The starting design was a helical minibinder of 74 residues, modelled against the mosquito (Culicidae) protein AGAP007594-PA. All structures and binding effects described here were computed, and none was measured.

Target sequence: MESIWENISTALELAPDTADRWLAKLRAQYTQSHRHYHTESELIRRKVPHLTGASVCIQLAALFQYYHFEADKDCVARNCETVGEFFADAQIENKTLEANVKRLLGDLQMEAGDLSEDDVQYFQDLDLLVLGIPAEEYKQYTQQLRNECPEEDVSSYDKMRLKLLQALSRIPSIYMTAQFSERFESAARTNIEQEIKDLQSK

Starting design: SEEEAEARAEEAMNMNIKTVRDVLDMLKAGETYNPGLAREVARWLWGLANPGSKGYEELMELYEEVLEEVERLN

Structure prediction before any mutation:
């Protein structure tokens, strides 16, 4: 996280105190005890290698996308508010960048903007990258996600997870970019098919 | 062939529409406690659709309905 935040801080010319406060805020959220997959360590392991050299817009979106996270809620509106608070507190006068980050966080359809199609596709593929990791690590990931679900909701979680995986198995292409498709598509489909079988045997 | 590719694209769009409709029906029935994941499914399937393809507007309308139900449940 720190290397990506240093790049953001340099690109946006953040005051050192502001950069330090917001890094601390980000780390405090990512270390919450209910997080098992949506942690700083999993962000570093899974996403940071693909954020190095990415646009500041994608880097900001990747860090703020799960700033608020509760497995049984949609946190998009709260995360967009937090982005707005960051831009205001840091005195960043770039309304286009702020709007583009918020669109990546939640709602691609609500407003026309100047957000590039390439950035949209890359960010979406980045969120789905974990599907194509090695099978042993994929099984760890599925357990981490399930452990984030409140105990009373686990049966409903498995039902929704199964529907999601069945949907992904039927679409012609999980990944939008050639880079992610060439590297991850085959492994992702194998992992998804295996998890579907496991869920159906419960 | 081009005819086979066209048939696959139409089938994929029909499956996306069906899947997002199933997600919407689950939200309306109160059968899910993860509205954020349901919205992400709808967003991903809509985001993977080609603008201007047959059925894109129907998929977009379904995605908008999912957003409304997620907001109601939050």
């Amino acid at each position: 996280m720190e290397s990506i935040w240093e790049n953001i801080s340099t690109a946006l010319e953040l005051a050192p105190d502001t950069a330090d406060r917001w890094l601390a805020k980000l780390r405090a959220q990512y270390t919450q005890s209910h997080r098992h997959y949506h942690t700083e360590s999993e962000l570093i392991r899974r996403k940071v290698p693909h954020l190095t050299g990415a646009s500041v817009c994608i880097q900001l979106a990747a860090l703020f996308q799960y700033y608020h996270f509760e497995a049984d809620k949609d946190c998009v509106a709260r995360n967009c508010e937090t982005v707005g608070e960051f831009f205001a507190d840091a005195q960043i006068e770039n309304k286009t960048l702020e709007a583009n980050v918020k669109r990546l966080l939640g709602d691609l359809q609500m407003e026309a903007g100047d957000l590039s199609e390439d950035d949209v596709q890359y960010f979406q593929d980045l969120d789905l990258l974990v599907l194509g990791i090695p099978a042993e690590e994929y099984k760890q990931y599925t357990q981490q996600l399930r452990n984030e679900c409140p105990e009373e909701d686990v049966s409903s979680y498995d039902k929704m997870r199964l529907k999601l995986l069945q949907a992904l198995s039927r679409i012609p292409s999980i990944y939008m970019t050639a880079q992610f498709s060439e590297r991850f598509e085959s492994a992702a489909r194998t992992n998804i098919e295996q998890e579907i079988k496991d869920l159906q045997s419960k | 062939s081009e005819e086979e590719a066209e048939a696959r694209a139409e089938e994929a769009m029909n499956m996306n529409i069906k899947t997002v409709r199933d997600v919407l029906d689950m939200l309306k029935a109160g059968e899910t406690y993860n509205p954020g994941l349901a919205r992400e499914v709808a967003r991903w399937l809509w985001g993977l659709a080609n603008p201007g393809s047959k059925g894109y507007e129907e998929l977009m309308e379904l995605y908008e309905e999912v957003l409304e139900e997620v907001e109601r449940l939050n």

The binder's second helix supplied most of the interface. Its Arg39 and Arg43 formed salt bridges with target Asp74 and Asp127, while Leu37, Val41, Trp44 and Leu48 covered a nonpolar surface that included target Met160, Leu164 and Met176. The first helix lay along the target helix from Met160 to Arg170, and the connecting loop reached target Ser156. Each new design was compared with the best so far, called the reference.

The first design combined E31D and A38M, and the calculation found little difference, so neither replacement was kept. Asp31 only grazed target Ser156, to which the Glu31 backbone had hydrogen-bonded, while Met38 rested on target Met160 as alanine had.

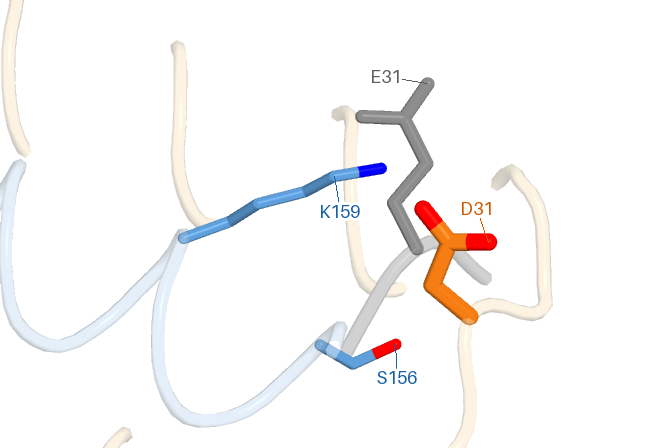
E31D near target Ser156 and Lys159, with the old side chain in gray, the new one in orange and target residues in blue. Throughout, dashed lines are the polar contacts of just the one model drawn; a bond that most other predictions lack is treated as absent in the text.

M26R, in the first helix, was expected to reduce affinity. Met26 had lain against target Met160 and Lys163. The variant could not be placed reliably, but a positive charge would plausibly be unwelcome between a methionine and a lysine.

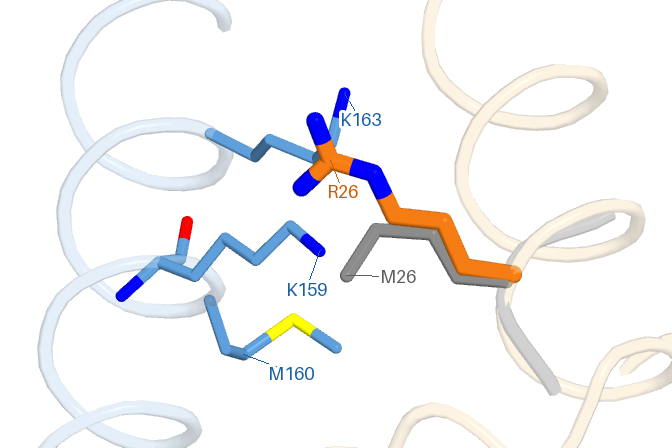
M26R laid onto the reference pose, with target Lys159, Met160 and Lys163.

M15F, in the same helix, was expected to enhance affinity and became the reference. Methionine had contacted target Arg170, whereas phenylalanine also reached Gln166 and Ala167, suggesting that the broad ring covered this helical surface more fully.

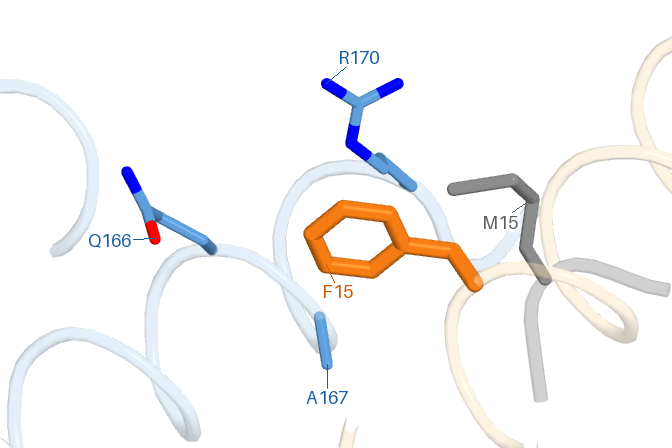
M15F beside target Gln166, Ala167 and Arg170.

R39N, in the second helix, was disfavored by the calculation. Arg39 had paired with target Asp74 and leaned on Val76. A short, neutral asparagine could not supply that salt bridge, a likely cause, although its own placement was uncertain.

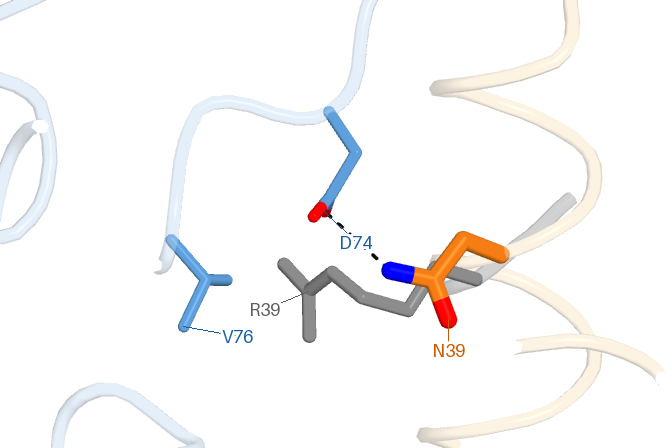
R39N with target Asp74 and Val76.

V23N was expected to hurt greatly. Val23 had only brushed target Lys163, and the variant had no dependable pose, so the contacts did not explain the result. A polar side chain may have disturbed the packing of the first helix within the binder.

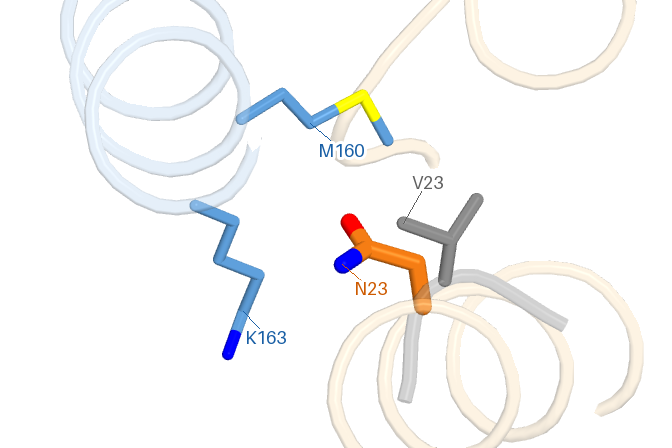
V23N superimposed on the reference pose, near target Met160 and Lys163.

The design pairing P35I with N50R was strongly favored, and both replacements were carried forward. At the start of the second helix, Ile35 kept proline's contact with target Lys73 but not with Asp72. Loop position 50 had no persistent target contact before or after. Elsewhere, binder Thr32 and Val41 gained contact with target Met160. The binder may have settled more snugly, but neither replacement could be credited alone.

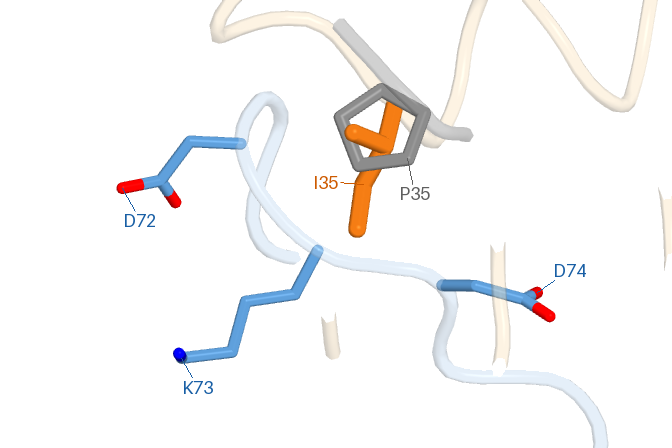
P35I beside target Asp72, Lys73 and Asp74.

I35L was expected to help, giving a new reference. Both side chains touched target Lys73, and binder Leu67 now met target Leu108. The local contacts offered no explanation, though leucine's greater preference for helices may have contributed.

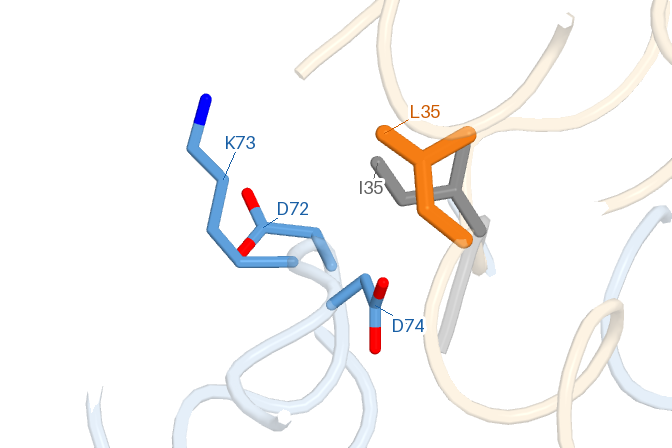
I35L with target Asp72, Lys73 and Asp74.

Together, D22L and T32K were expected to reduce affinity sharply. In the first helix, Leu22 still touched target Lys163 but lacked aspartate's salt bridge to it. In the loop, Lys32 bonded to target Ser156 through its backbone and gave up threonine's contact with Met160. Both replacements made the binder more positive near target lysines, and either could have been responsible.

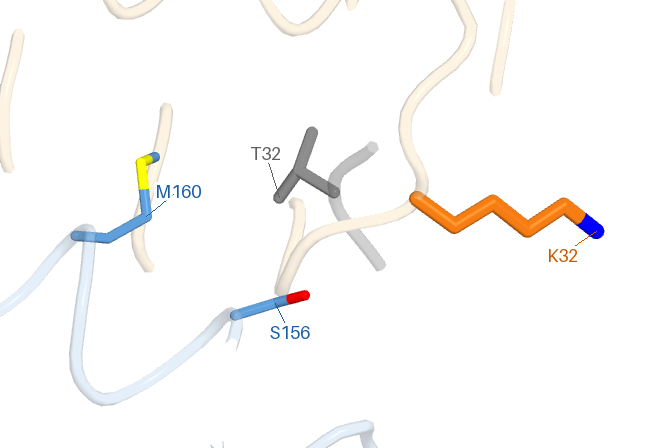
T32K near target Ser156 and Met160.

N34F with R39E was heavily disfavored. Phe34 spread over a wider patch, including target Ala71, Cys149 and Pro150, but forfeited the hydrogen bonds from Asn34 to target Asp153 and Ser156. Glu39 put a negative charge beside target Asp74, where arginine had formed a salt bridge. Repulsion there would agree with the R39N result, although the two replacements were not separated.

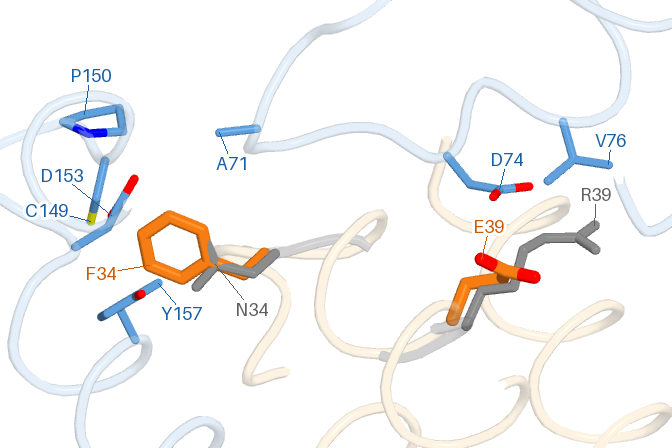
N34F and R39E among target residues including Ala71, Asp74, Asp153 and Tyr157.

The calculation favored L37F, which joined the reference. From the second helix, phenylalanine retained leucine's contacts with target Tyr157 and Met160 and extended to Arg161. The larger ring probably filled this site better.

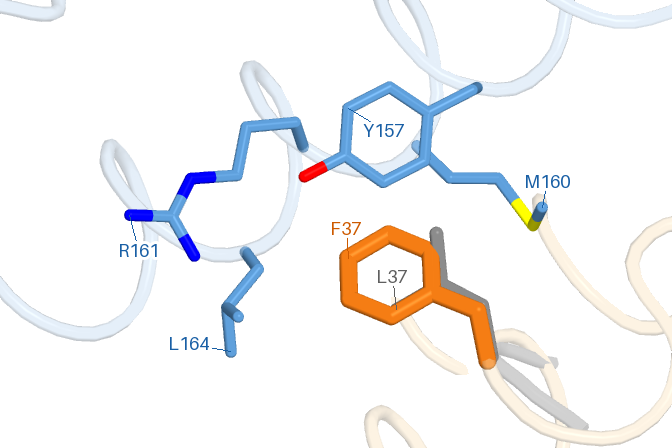
L37F against target Tyr157, Met160, Arg161 and Leu164.

L45I, further along that helix, left predicted affinity about the same and was not adopted. Either isomer lay against target Leu164 and Ala167, so this nonpolar patch seemed to accept both shapes.

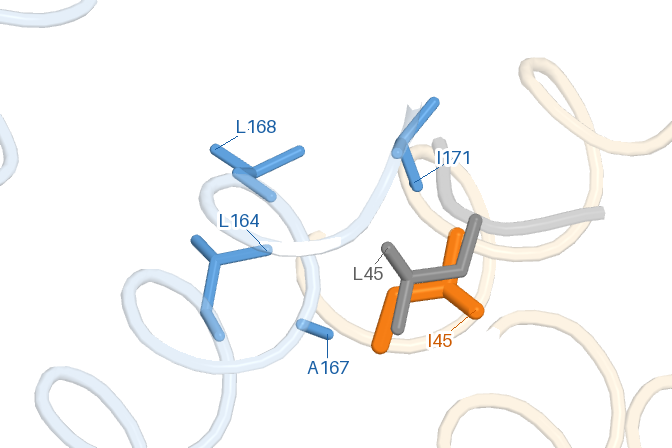
L45I with target Leu164, Ala167, Leu168 and Ile171.

The loop replacement Y33L was computed to be roughly neutral, and the reference stood. Tyrosine had by now only skimmed target Ala71, Asp72 and Asp153. Leucine contacted Asp153 and formed a backbone hydrogen bond to it, showing that added contacts need not improve a prediction.

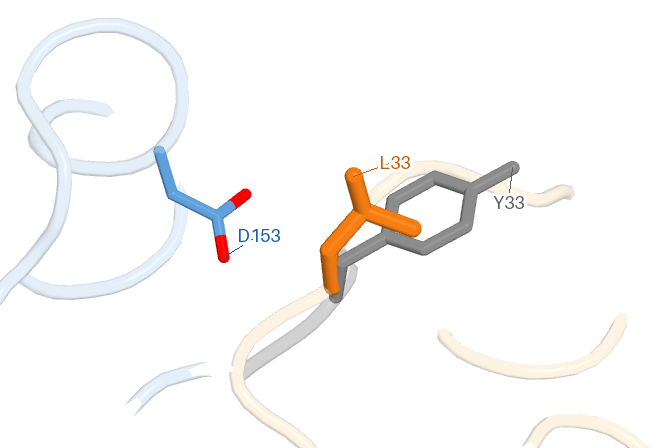
Y33L beside target Asp153.

E31A, in the same loop, was expected to hurt substantially. Glu31 had scarcely reached target Ser156, and alanine made no lasting contact. However, binder Thr32 lost its hydrogen bond to Ser156, and binder Met26 lost contact with both Ser156 and Lys159. Since aspartate had been tolerated alongside A38M, a negative charge may have helped position this loop near target Lys159.

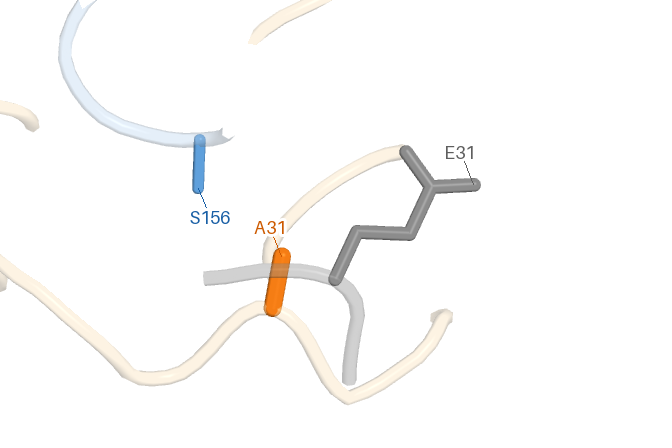
E31A near target Ser156.

The calculation strongly disfavored A38V. Alanine and valine alike made only marginal contact with target Met160, but the hydrogen bond from binder Thr32 to target Ser156 disappeared. Methionine had been accepted here in the first design, so size alone was an unlikely cause. Valine's branching close to the backbone may have fitted this part of the helix poorly.

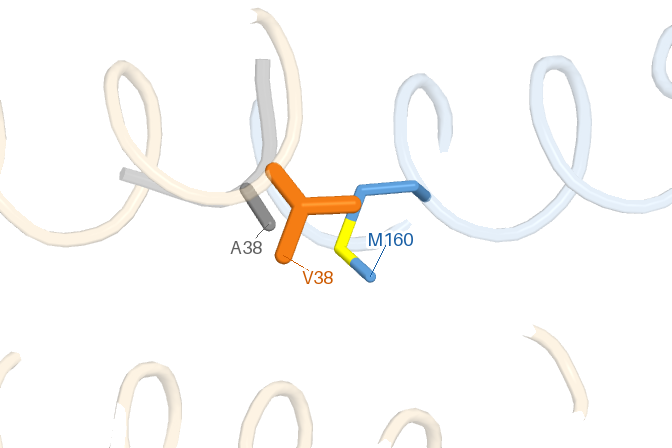
A38V beside target Met160.

L48V made no appreciable difference to the prediction and was set aside. At the end of the second helix, leucine had touched target Ile171, Ile174 and Met176. Valine touched Leu168 and Ile171, apparently exchanging one nonpolar fit for another.

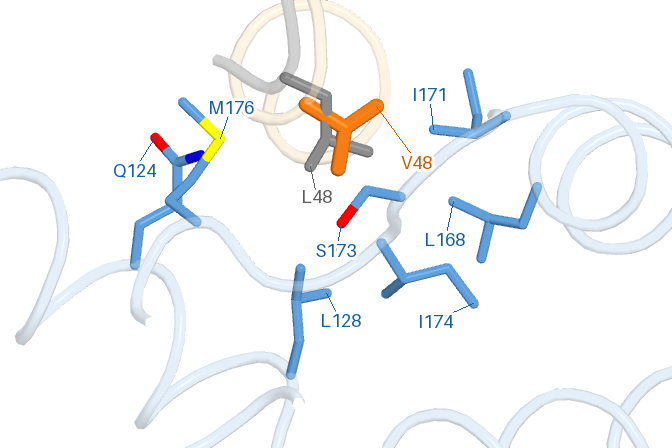
L48V among target residues including Leu168, Ile171, Ile174 and Met176.

L48E was expected to reduce affinity severely. Glutamate made only glancing contact with target Ile171 and Pro172, the binder shifted, and its Ala12 and Asn16 lost their contacts with Ile171. Given the tolerance for valine, the likely cause was the cost of placing a charge against a hydrophobic patch.

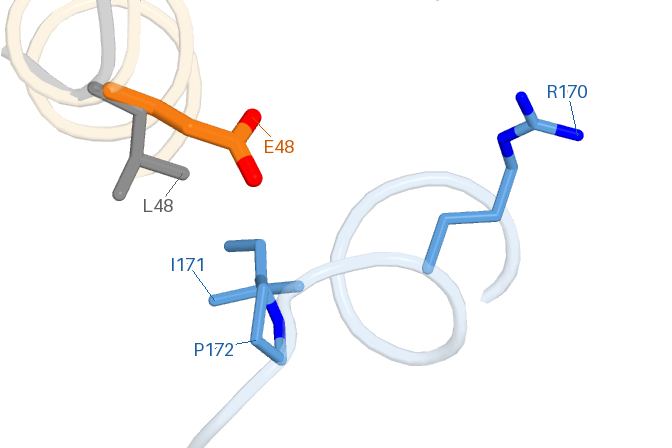
L48E with the previous binder laid onto the new pose, near target Arg170, Ile171 and Pro172.

The best design overall was the one obtained with L37F, which carried M15F, P35L, L37F and N50R relative to the start. The calculation strongly favored it over the starting design, and its interface was predicted with confidence.

Final design: SEEEAEARAEEAMNFNIKTVRDVLDMLKAGETYNLGFAREVARWLWGLARPGSKGYEELMELYEEVLEEVERLN

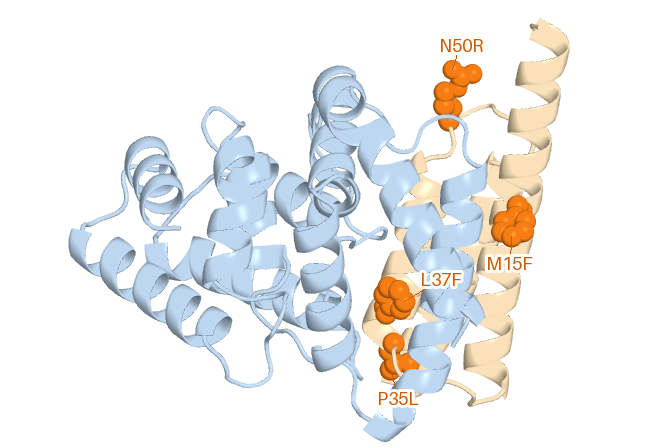
The whole final complex, with the target in pale blue, the binder in pale orange and side chains that differ from the start as orange spheres.

Taken together, the predictions favored a binder that covered the target helix from Tyr157 to Arg170 with nonpolar side chains, notably phenylalanine at binder positions 15 and 37 and methionine at 26. Leucine was preferred at 35, beside target Lys73, while 45 and 48 accepted either aliphatic residue tried. Around this surface, they favored keeping Arg39 opposite target Asp74 and an acidic residue at 31. Evidence from paired replacements also supported Asp22 opposite target Lys163, and the hydrogen-bonding Thr32 and Asn34 in the loop. The changes to avoid, by the same predictions, were charges at the nonpolar positions 26 and 48, loss of the salt bridges from 22 and 39, and asparagine at 23 or valine at 38, positions that mattered despite hardly meeting the target.